User: The target is a PsbP C-terminal domain-containing protein from Flavobacteriaceae, and the binder is a nanobody.

Target sequence: MKKIFLSIIVILLFNFSFSQDKLLTFEKNDYSINYPDTWKLDTSGQMDSEFILFSALTSNDEFRENINLVIQDLGEQKMTMPEFVKLSESQIKAYTSNGKVIESKGDNFSHSIVFSGFVANNDLKFKQLYFLKNNKIYVITFTALENSYDSYLKTGNEILNSFKLK

Starting nanobody: QVQLQESGGGLVQAGGSLRLSCKASGIPIGRGSQTWYRQAPGKERELVALIPTSHAFNTVDSVKGRFTISRDNVQNTVYLEMNNLKPEDTAVYYCNAQRSFTNNRYWGQGTQVTVSS

Modelled complex:
């Protein structure tokens, strides 16, 4: 009896070990990002994105959490990170009656911002990372339903924090 | 290439009116949001009015009831109607366009508005 129970426990623990997602890398000349193979990569350029990563489909399929990258060439604007952040925060607050900045911190070359608002008939919550390099701002945005944000945040942060400028 | 060109600025007496235009090329403005910003000498650039993809626009308190933002999708142009102008409205006015709420911001070169007392 004891040997049979020990064998069952080992098999169950061994089966849990095989449920991990594999990480994929999307690599370009100027950046890279890692993401779980359960997320879908779209490089079609929709919404002027460099890419969009969509969360795994669920049985309900009401909203797919996503991470996108947009690169803004500053051109003649000569904008600093603090200036870009200030203008971005003003747009967030003006866009919707309940748009708000929850957290905003960074330095002259990188910035992290968390905000929420009612957008396209959804209560959404966002985390953006900004990186300034070579007169460009790289904007990576994690978007979720407000009521699902916390449940996706660990995976969202793992993807966001894997972003590397080269 | 996306380009925004502001026009319609100039010198106006206090209490007067101006209509600013922002003509876009390389981006269809009806699929995103547009914003007017202004920058007075020695001041930071500030938001004045925003029009989202939907039609309800928003303005900051200092210009509420005096300024209106609108767009014409056929002409691919955004407007700022400015009424009852005050000397404190003197600034360079910049048009800004986004393709979505969180993505891409394009800027024009600006147009000067000067309100004399």
């Amino acid at each position: 009896m004891k040997k049979i129970f020990l064998s069952i426990i080992v098999i169950l623990l061994f089966n849990f070990s095989f449920s991990q997602d594999k990480l994929l890398t999307f690599e370009k000349n100027d950046y890279s990002i890692n993401y779980p193979d359960t997320w879908k990569l779209d490089t079609s350029g929709q919404m002027d994105s460099e890419f969009i990563l969509f969360s795994a489909l669920t049985s309900n399929d009401e909203f797919r959490e996503n991470i996108n990258l947009v690169i803004q060439d500053l051109g003649e604007q000569k904008m600093t990170m603090p200036e870009f952040v200030k203008l971005s925060e003003s747009q967030i607050k003006a866009y919707t009656s309940n748009g708000k900045v929850i957290e905003s911190k960074g330095d002259n070359f990188s910035h992290s911002i968390v905000f929420s608002g009612f957008v396209a008939n959804n209560d959404l919550k966002f985390k953006q990372l900004y990186f300034l390099k070579n007169n460009k701002i790289y904007v990576i945005t994690f978007t979720a339903l407000e009521n699902s944000y916390d449940s996706y945040l660990k995976t969202g942060n793992e993807i966001l924090n894997s972003f590397k400028l080269k | 290439q996306v380009q925004l060109q502001e026009s319609g600025g100039g010198l106006v007496q206090a209490g007067g009116s101006l209509r600013l235009s922002c003509k876009a090329s390389g981006i269809p403005i009806g699929r995103g949001s547009q914003t007017w910003y202004r920058q007075a000498p020695g001041k930071e650039r500030e938001l004045v009015a925003l029009i989202p993809t939907s039609h309800a626009f928003n303005t900051v308190d200092s210009v509420k009831g005096r300024f209106t933002i609108s767009r014409d999708n056929v002409q691919n142009t955004v407007y700022l109607e400015m009424n009852n102008l005050k000397p404190e409205d003197t600034a360079v006015y910049y048009c800004n366009a986004q393709r979505s709420f969180t993505n891409n911001r394009y800027w024009g070169q600006g147009t000067q508005v000067t309100v004399s007392s």

What is the site like?

Expert: A target helix presents Leu87, Gln91, Ala94 and Tyr95 beside a hydrophobic patch formed by Phe115, Val119 and Phe126. Nearby lie a strand carrying Gln72 and a loop carrying Met47 and Asp48. Numbering is sequential along each chain and follows no antibody scheme. All structures and binding outcomes here are computed estimates, and none has been measured.

User: The starting nanobody is our working design. Its Ser33 and Pro52 rest against target Tyr95, which Thr53 only grazes. What does S33N/P52S/T53I do?

Expert: Predicted binding is greatly reduced, and the mutant has no reliable placement on the target. The fit around Tyr95 may be disturbed, but no single edit can be blamed.

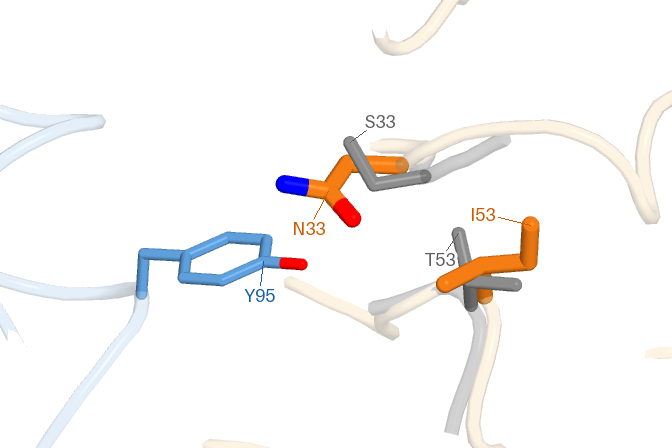
S33N and T53I are overlaid on the earlier pose near target Tyr95, with old side chains gray, new ones orange and target residues blue. The close-ups each come from a single predicted structure, whose polar contacts are dashed; only those that persist from model to model count as bonds in the text.

User: What about P52L/N96D/F101Y? Pro52 touches target Tyr95, Asn96 hydrogen-bonds to target Gln91, and Phe101 in CDR3 nestles against target Ile92, Tyr95 and the hydrophobic patch.

Expert: This sharply reduces predicted binding and leaves the pose uncertain. Extra bulk, a new charge or a hydroxyl among nonpolar groups could each contribute.

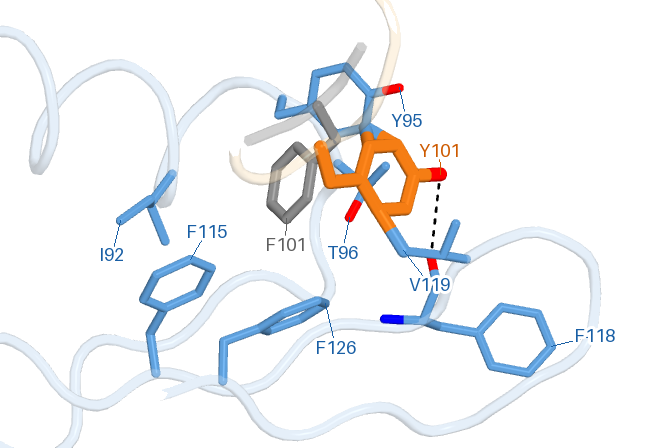
F101Y is shown with target Ile92, Tyr95, Phe115, Val119 and Phe126.

User: Asn104 in CDR3 lies against target Val70. How does N104D fare?

Expert: Predicted binding is much reduced, with no dependable pose. Aspartate is about the size of asparagine, so the likely problem is its negative charge near target Asp48.

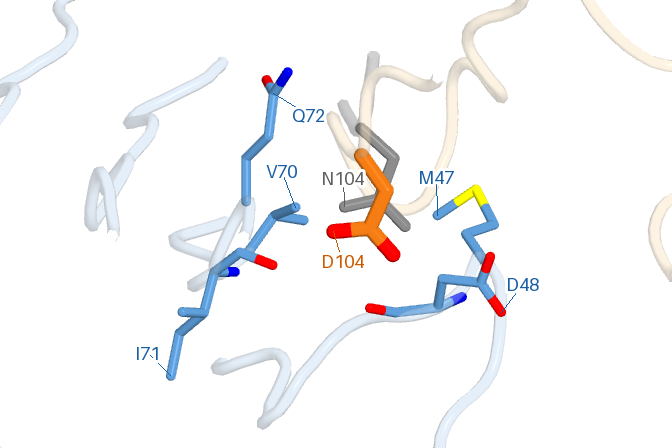
N104D is overlaid on the earlier pose beside target Asp48, Val70 and Gln72.

User: Arg105 in CDR3 contacts target Phe84 and Ser88, hydrogen-bonds to Gln91, and makes a backbone hydrogen bond to Gln72. What happens with R105Q?

Expert: Predicted binding is essentially unchanged, and the working design keeps arginine. Glutamine preserves both hydrogen bonds while losing the packing, which suggests that arginine's charge and reach are dispensable here.

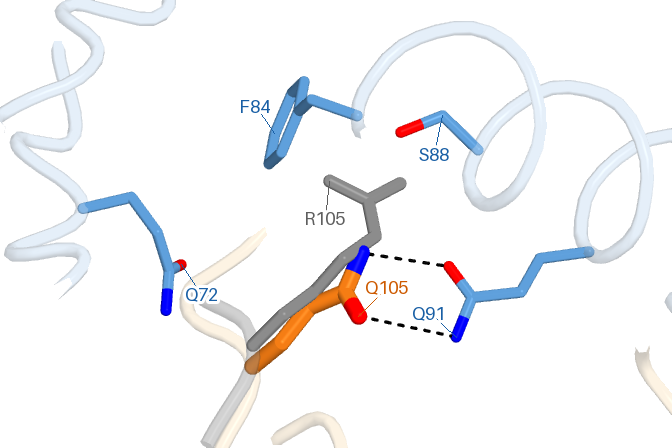
R105Q appears with target Gln72, Phe84, Ser88 and Gln91.

User: And T53R/R105Y, which replaces that same arginine along with Thr53, the CDR2 residue skimming target Tyr95?

Expert: The pair reduces predicted binding. Tyr105 keeps both hydrogen bonds and leans on target Gln72, Phe84 and Gln91, while Arg53 finds no lasting partner. These contacts do not explain the decline.

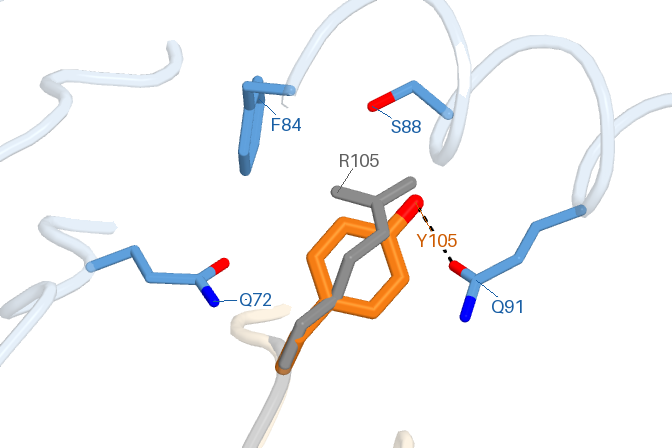
R105Y is drawn among target Gln72, Phe84, Ser88 and Gln91.

User: Leu50 in CDR2 sits against target Gln91, Ala94 and Tyr95. What does L50F do?

Expert: Predicted binding is strongly reduced, and no convincing complex emerges. The space against the helix probably fits leucine but cannot take a larger, rigid ring.

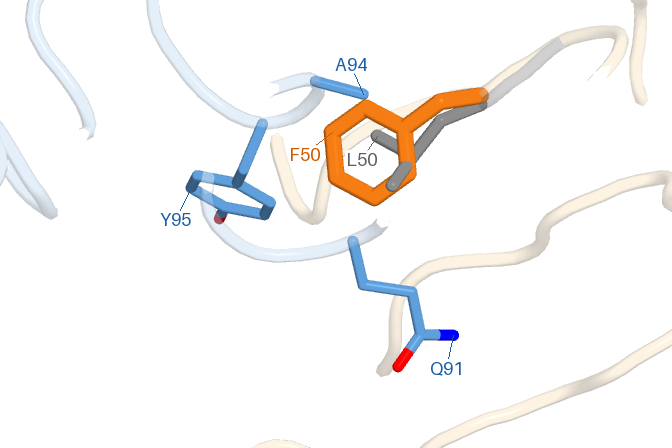
L50F is overlaid on the earlier pose by target Gln91, Ala94 and Tyr95.

User: What about Q98P/T102L/R105M in CDR3? Gln98 hydrogen-bonds to target Gln91. Thr102 touches target Phe115, Phe126 and Thr141, with a backbone bond to Gln128, and Arg105 spans target Gln72 and the helix.

Expert: Predicted binding is greatly reduced, and the pose is unresolved. Proline cannot make glutamine's side-chain hydrogen bond and may distort the loop, though this mutant does not isolate it.

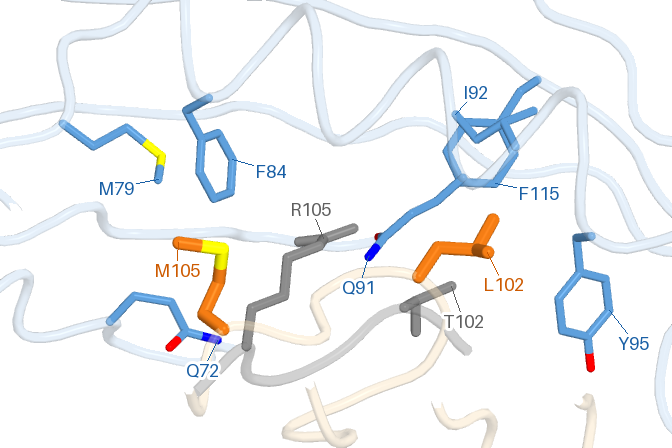
T102L and R105M are shown with target Gln72, Phe84, Gln91 and Phe115.

User: How does P52W do alone, where the CDR2 proline meets target Tyr95?

Expert: It severely reduces predicted binding, leaving no trustworthy pose. Tryptophan is probably too bulky to sit there beside the tyrosine.

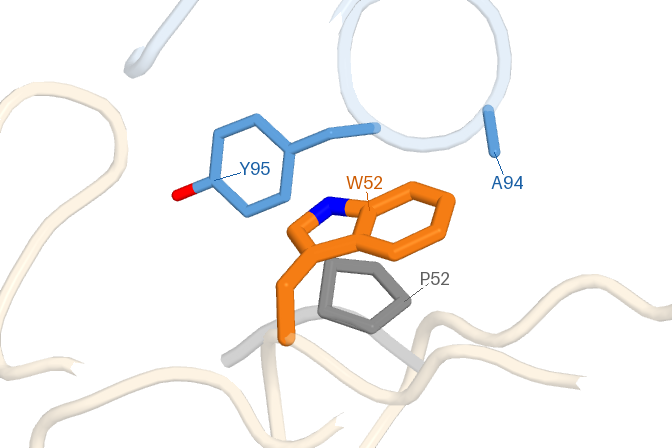
P52W appears next to target Ala94 and Tyr95.

User: Consider L50H/P52V/N58K in CDR2. Leu50 and Pro52 both touch target Tyr95, while Asn58 contacts target Ala94 and hydrogen-bonds to its backbone.

Expert: Predicted binding is far reduced, without a settled pose. Histidine makes a nonpolar contact more polar, valine adds branching and lysine may forfeit the hydrogen bond, but their effects cannot be separated.

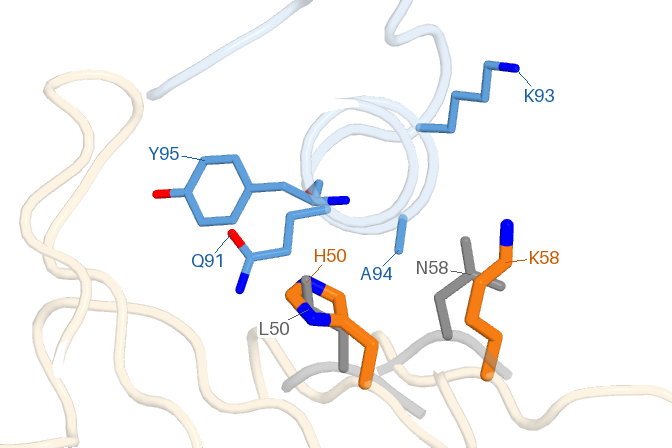
L50H and N58K are drawn with target Gln91, Lys93, Ala94 and Tyr95.

User: What comes of P52A/T102G? Pro52 rests on target Tyr95, and Thr102 on target Phe115, Phe126 and Thr141.

Expert: Predicted binding is improved, and this becomes the working design. Ala52 still touches Tyr95, while Gly102 gives up the packing but retains the backbone bond to target Gln128. Binder Asn103 gains a hydrogen bond to target Thr141, and Asn104 gains one to the backbone of target Met47. Smaller residues may let the loops settle better, though either edit could be responsible.

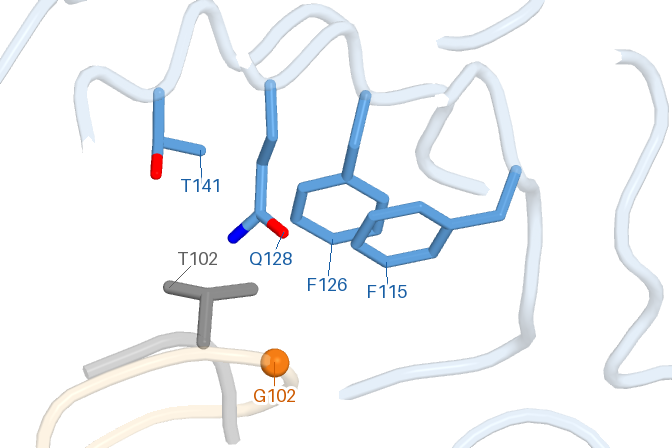
T102G is shown with target Phe115, Phe126, Gln128 and Thr141.

User: And G102L/N104R/R105M? Gly102 bonds to target Gln128, and Asn104 contacts target Met47 and Val70. Arg105 now touches target Phe84 and hydrogen-bonds to Gln72, Ser88 and Gln91.

Expert: Together they improve predicted binding, and all three carry forward. Leu102 trades the Gln128 bond for contact with target Phe115 and Phe126. Arg104 lies against target Asp48, and Met105 holds target Gln72 through packing and the backbone bond.

Leucine plausibly suits the aromatic patch and arginine the acidic loop, even as binder Asn96 loses its bond to target Gln91. Leu102 and Met105 also occur in the Q98P mutant, which casts more suspicion on that proline, although the backgrounds differ.

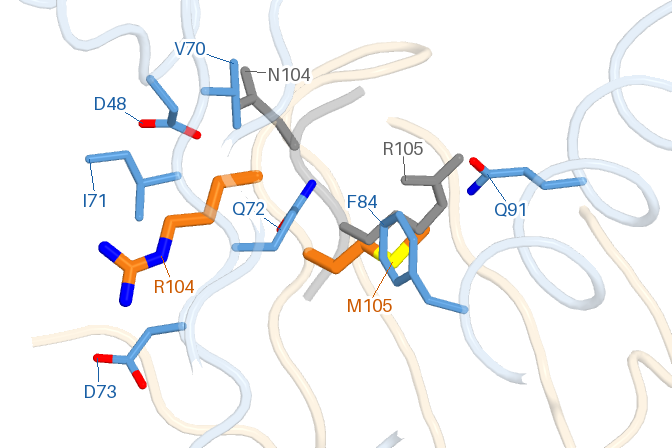
R105M and N104R appear with target Asp48, Val70, Gln72 and Phe84.

User: What about T35S/N103E? Thr35 in CDR1 brushes target Gln91, and Asn103 in CDR3 now touches target Met47 and makes a backbone bond to Gln72.

Expert: Here predicted binding is reduced. Glu103 keeps both contacts but brings a negative charge close to target Asp48, so repulsion is a likely factor. Ser35 has no stable contact, and binder Leu47 and Leu50 lose some packing on the helix.

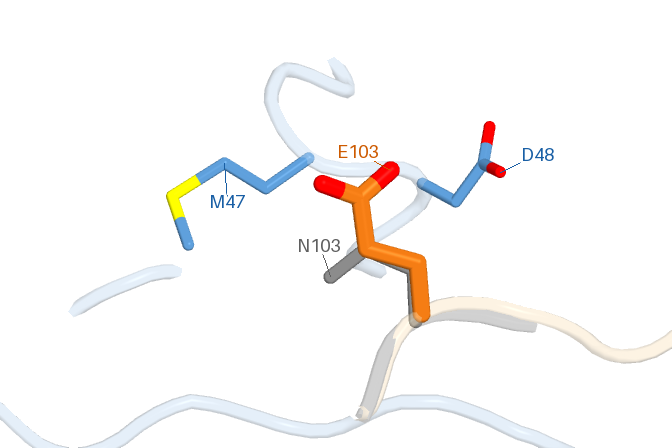
N103E is drawn beside target Met47 and Asp48.

User: In CDR3, Arg104 lies against target Asp48, which Tyr106 only just reaches. How does R104Y/Y106K fare?

Expert: Predicted binding is greatly reduced. Tyr104 still touches Asp48, but Lys106 makes no persistent contact. Losing the positive charge at 104 may matter, with the lysine poorly placed to replace it, though removing Tyr106 could also contribute.

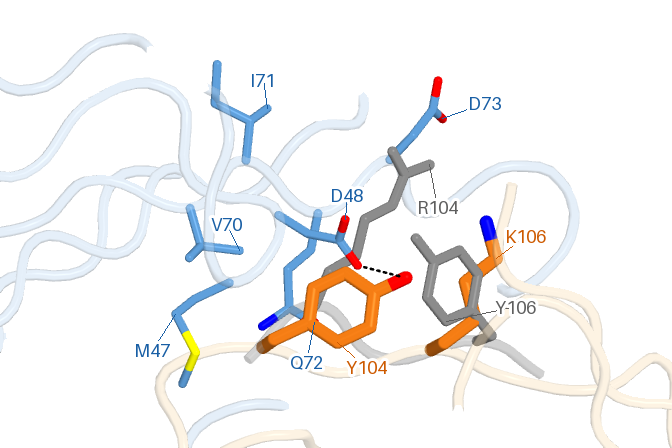
R104Y and Y106K are shown with target Met47, Asp48, Val70 and Gln72.

User: What does S33E/F101L/R104G do? Ser33 in CDR1 touches target Tyr95, Phe101 contacts target Ile92, Tyr95, Phe115 and Val119, and Arg104 meets target Asp48.

Expert: It reduces predicted binding steeply, and the mutant cannot be placed reliably. Possible causes include an acid against Tyr95, a missing aromatic ring and the loss of the arginine beside Asp48.

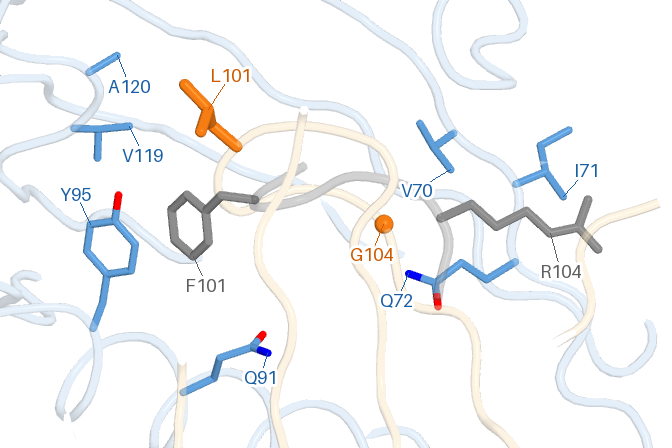
F101L and R104G appear with target Val70, Gln72, Tyr95 and Val119.

User: And N58E alone, where the CDR2 asparagine touches target Ala94 and bonds to its backbone?

Expert: Predicted binding is reduced. Glu58 has no consistent partner, and binder Leu47 loses contact with target Ser90 and Ala94. Asparagine can donate a hydrogen bond to a backbone carbonyl, whereas glutamate cannot, which probably explains the cost.

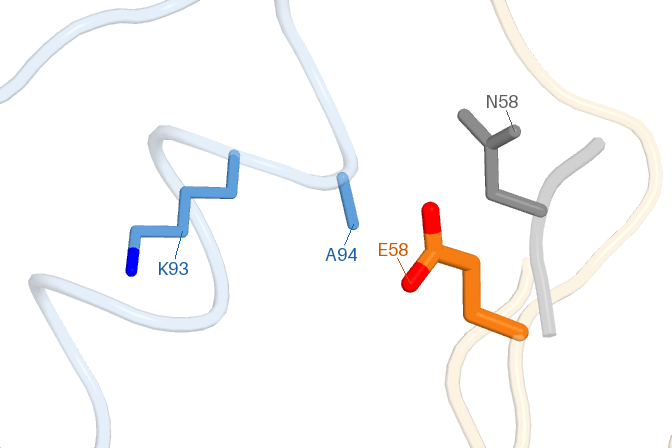
N58E is drawn near target Lys93 and Ala94.

User: Consider F101W/N103D/R104T. Phe101 sits between target Tyr95 and the hydrophobic patch, Asn103 contacts target Met47 and Gln72, and Arg104 touches target Asp48.

Expert: Predicted binding is heavily reduced. Trp101 keeps the ring's contacts and adds target Phe126. However, Asp103 loses the backbone bond to Gln72 and sits near the like-charged Asp48, while Thr104 hardly reaches the target. A more negative loop facing an acid seems the likeliest cause, so tryptophan's own effect remains unknown.

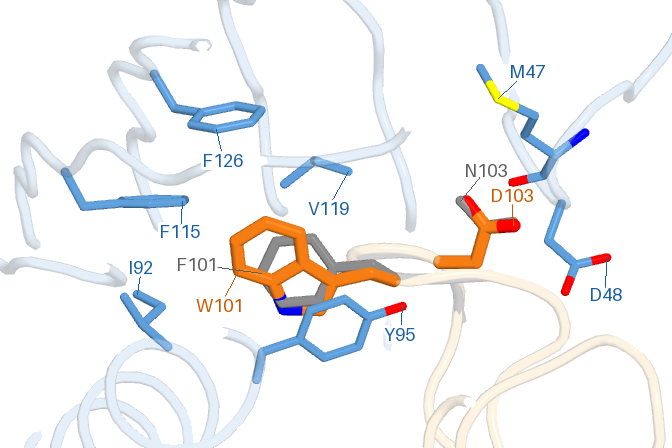
F101W and N103D are shown with target Met47, Asp48, Tyr95, Phe115 and Phe126.

User: What happens with N103A, given that Asn103 rests on target Met47 and makes a backbone bond to Gln72?

Expert: Predicted binding is improved, so Ala103 joins the working design. The Met47 contact goes, the backbone bond stays, and binder Phe101 regains target Phe126. This position seems to work through its main chain, and a small, neutral side chain may help the loop seat itself.

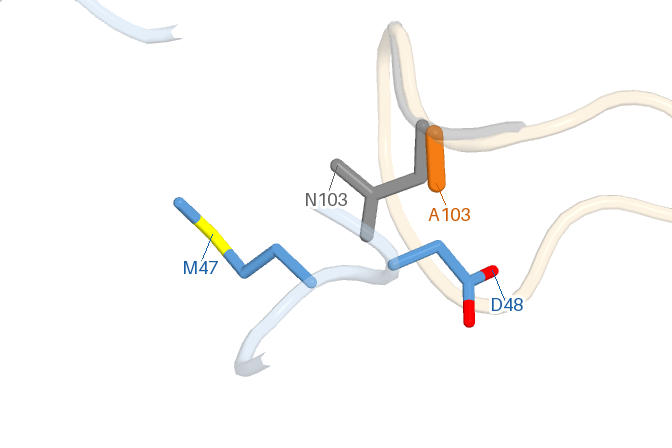
N103A appears beside target Met47 and Asp48.

User: Phe101 now contacts target Tyr95, Phe115, Val119 and Phe126. How does F101I fare?

Expert: The edit reduces predicted binding. Ile101 touches target Gln91 and Tyr95 but none of the three patch residues. Hydrophobicity alone appears insufficient, since the shorter, branched side chain lacks the ring's reach and flat face.

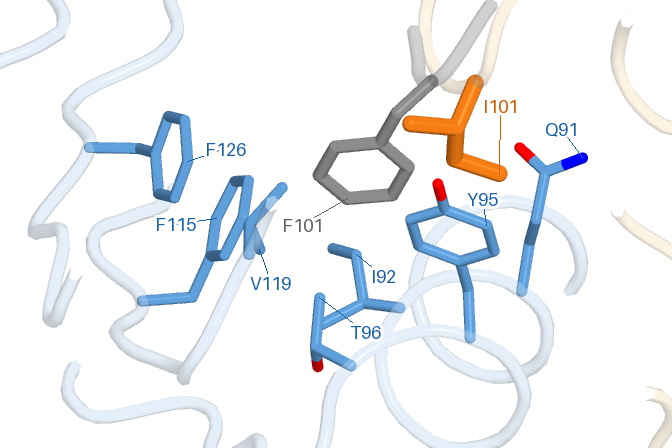
F101I is drawn with target Gln91, Tyr95, Phe115, Val119 and Phe126.

User: Which design is best overall?

Expert: It is the working design carrying P52A/T102L/N103A/N104R/R105M, whose predicted binding is greatly improved over the start and whose interface is modelled with confidence.

Final sequence: QVQLQESGGGLVQAGGSLRLSCKASGIPIGRGSQTWYRQAPGKERELVALIATSHAFNTVDSVKGRFTISRDNVQNTVYLEMNNLKPEDTAVYYCNAQRSFLARMYWGQGTQVTVSS

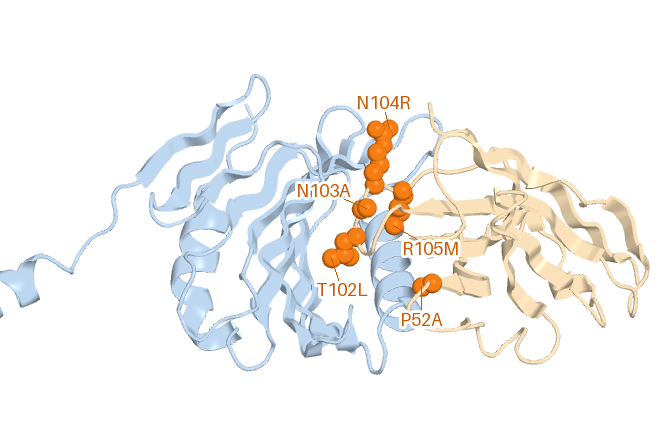
The whole final complex has the target in pale blue and the binder in pale orange, with side chains that differ from the start as orange spheres.

User: What does this target want from a binder?

Expert: The predictions favor a CDR3 that covers the target's hydrophobic patch with an aromatic Phe101, joined by Leu102 in the best design. They favor a small, neutral residue at 103 and appear to favor positive charge beside target Asp48, supplied by Arg99 and Arg104. Binder positions 103 and 105 hold target Gln72 through backbone bonds, and 105 tolerates more than one side chain.

Along the target helix, the favored binder has Leu50, a small Ala52, Asn58 bonding to the backbone of target Ala94, and Gln98 bonding to target Gln91. Framework Tyr37, Arg45 and Trp107 cover target Leu87, though no edit tests them.

The predictions argue against acids at binder positions 58, 103 and 104, large rings at 50 and 52, an aliphatic replacement for Phe101 and, less certainly, proline at 98.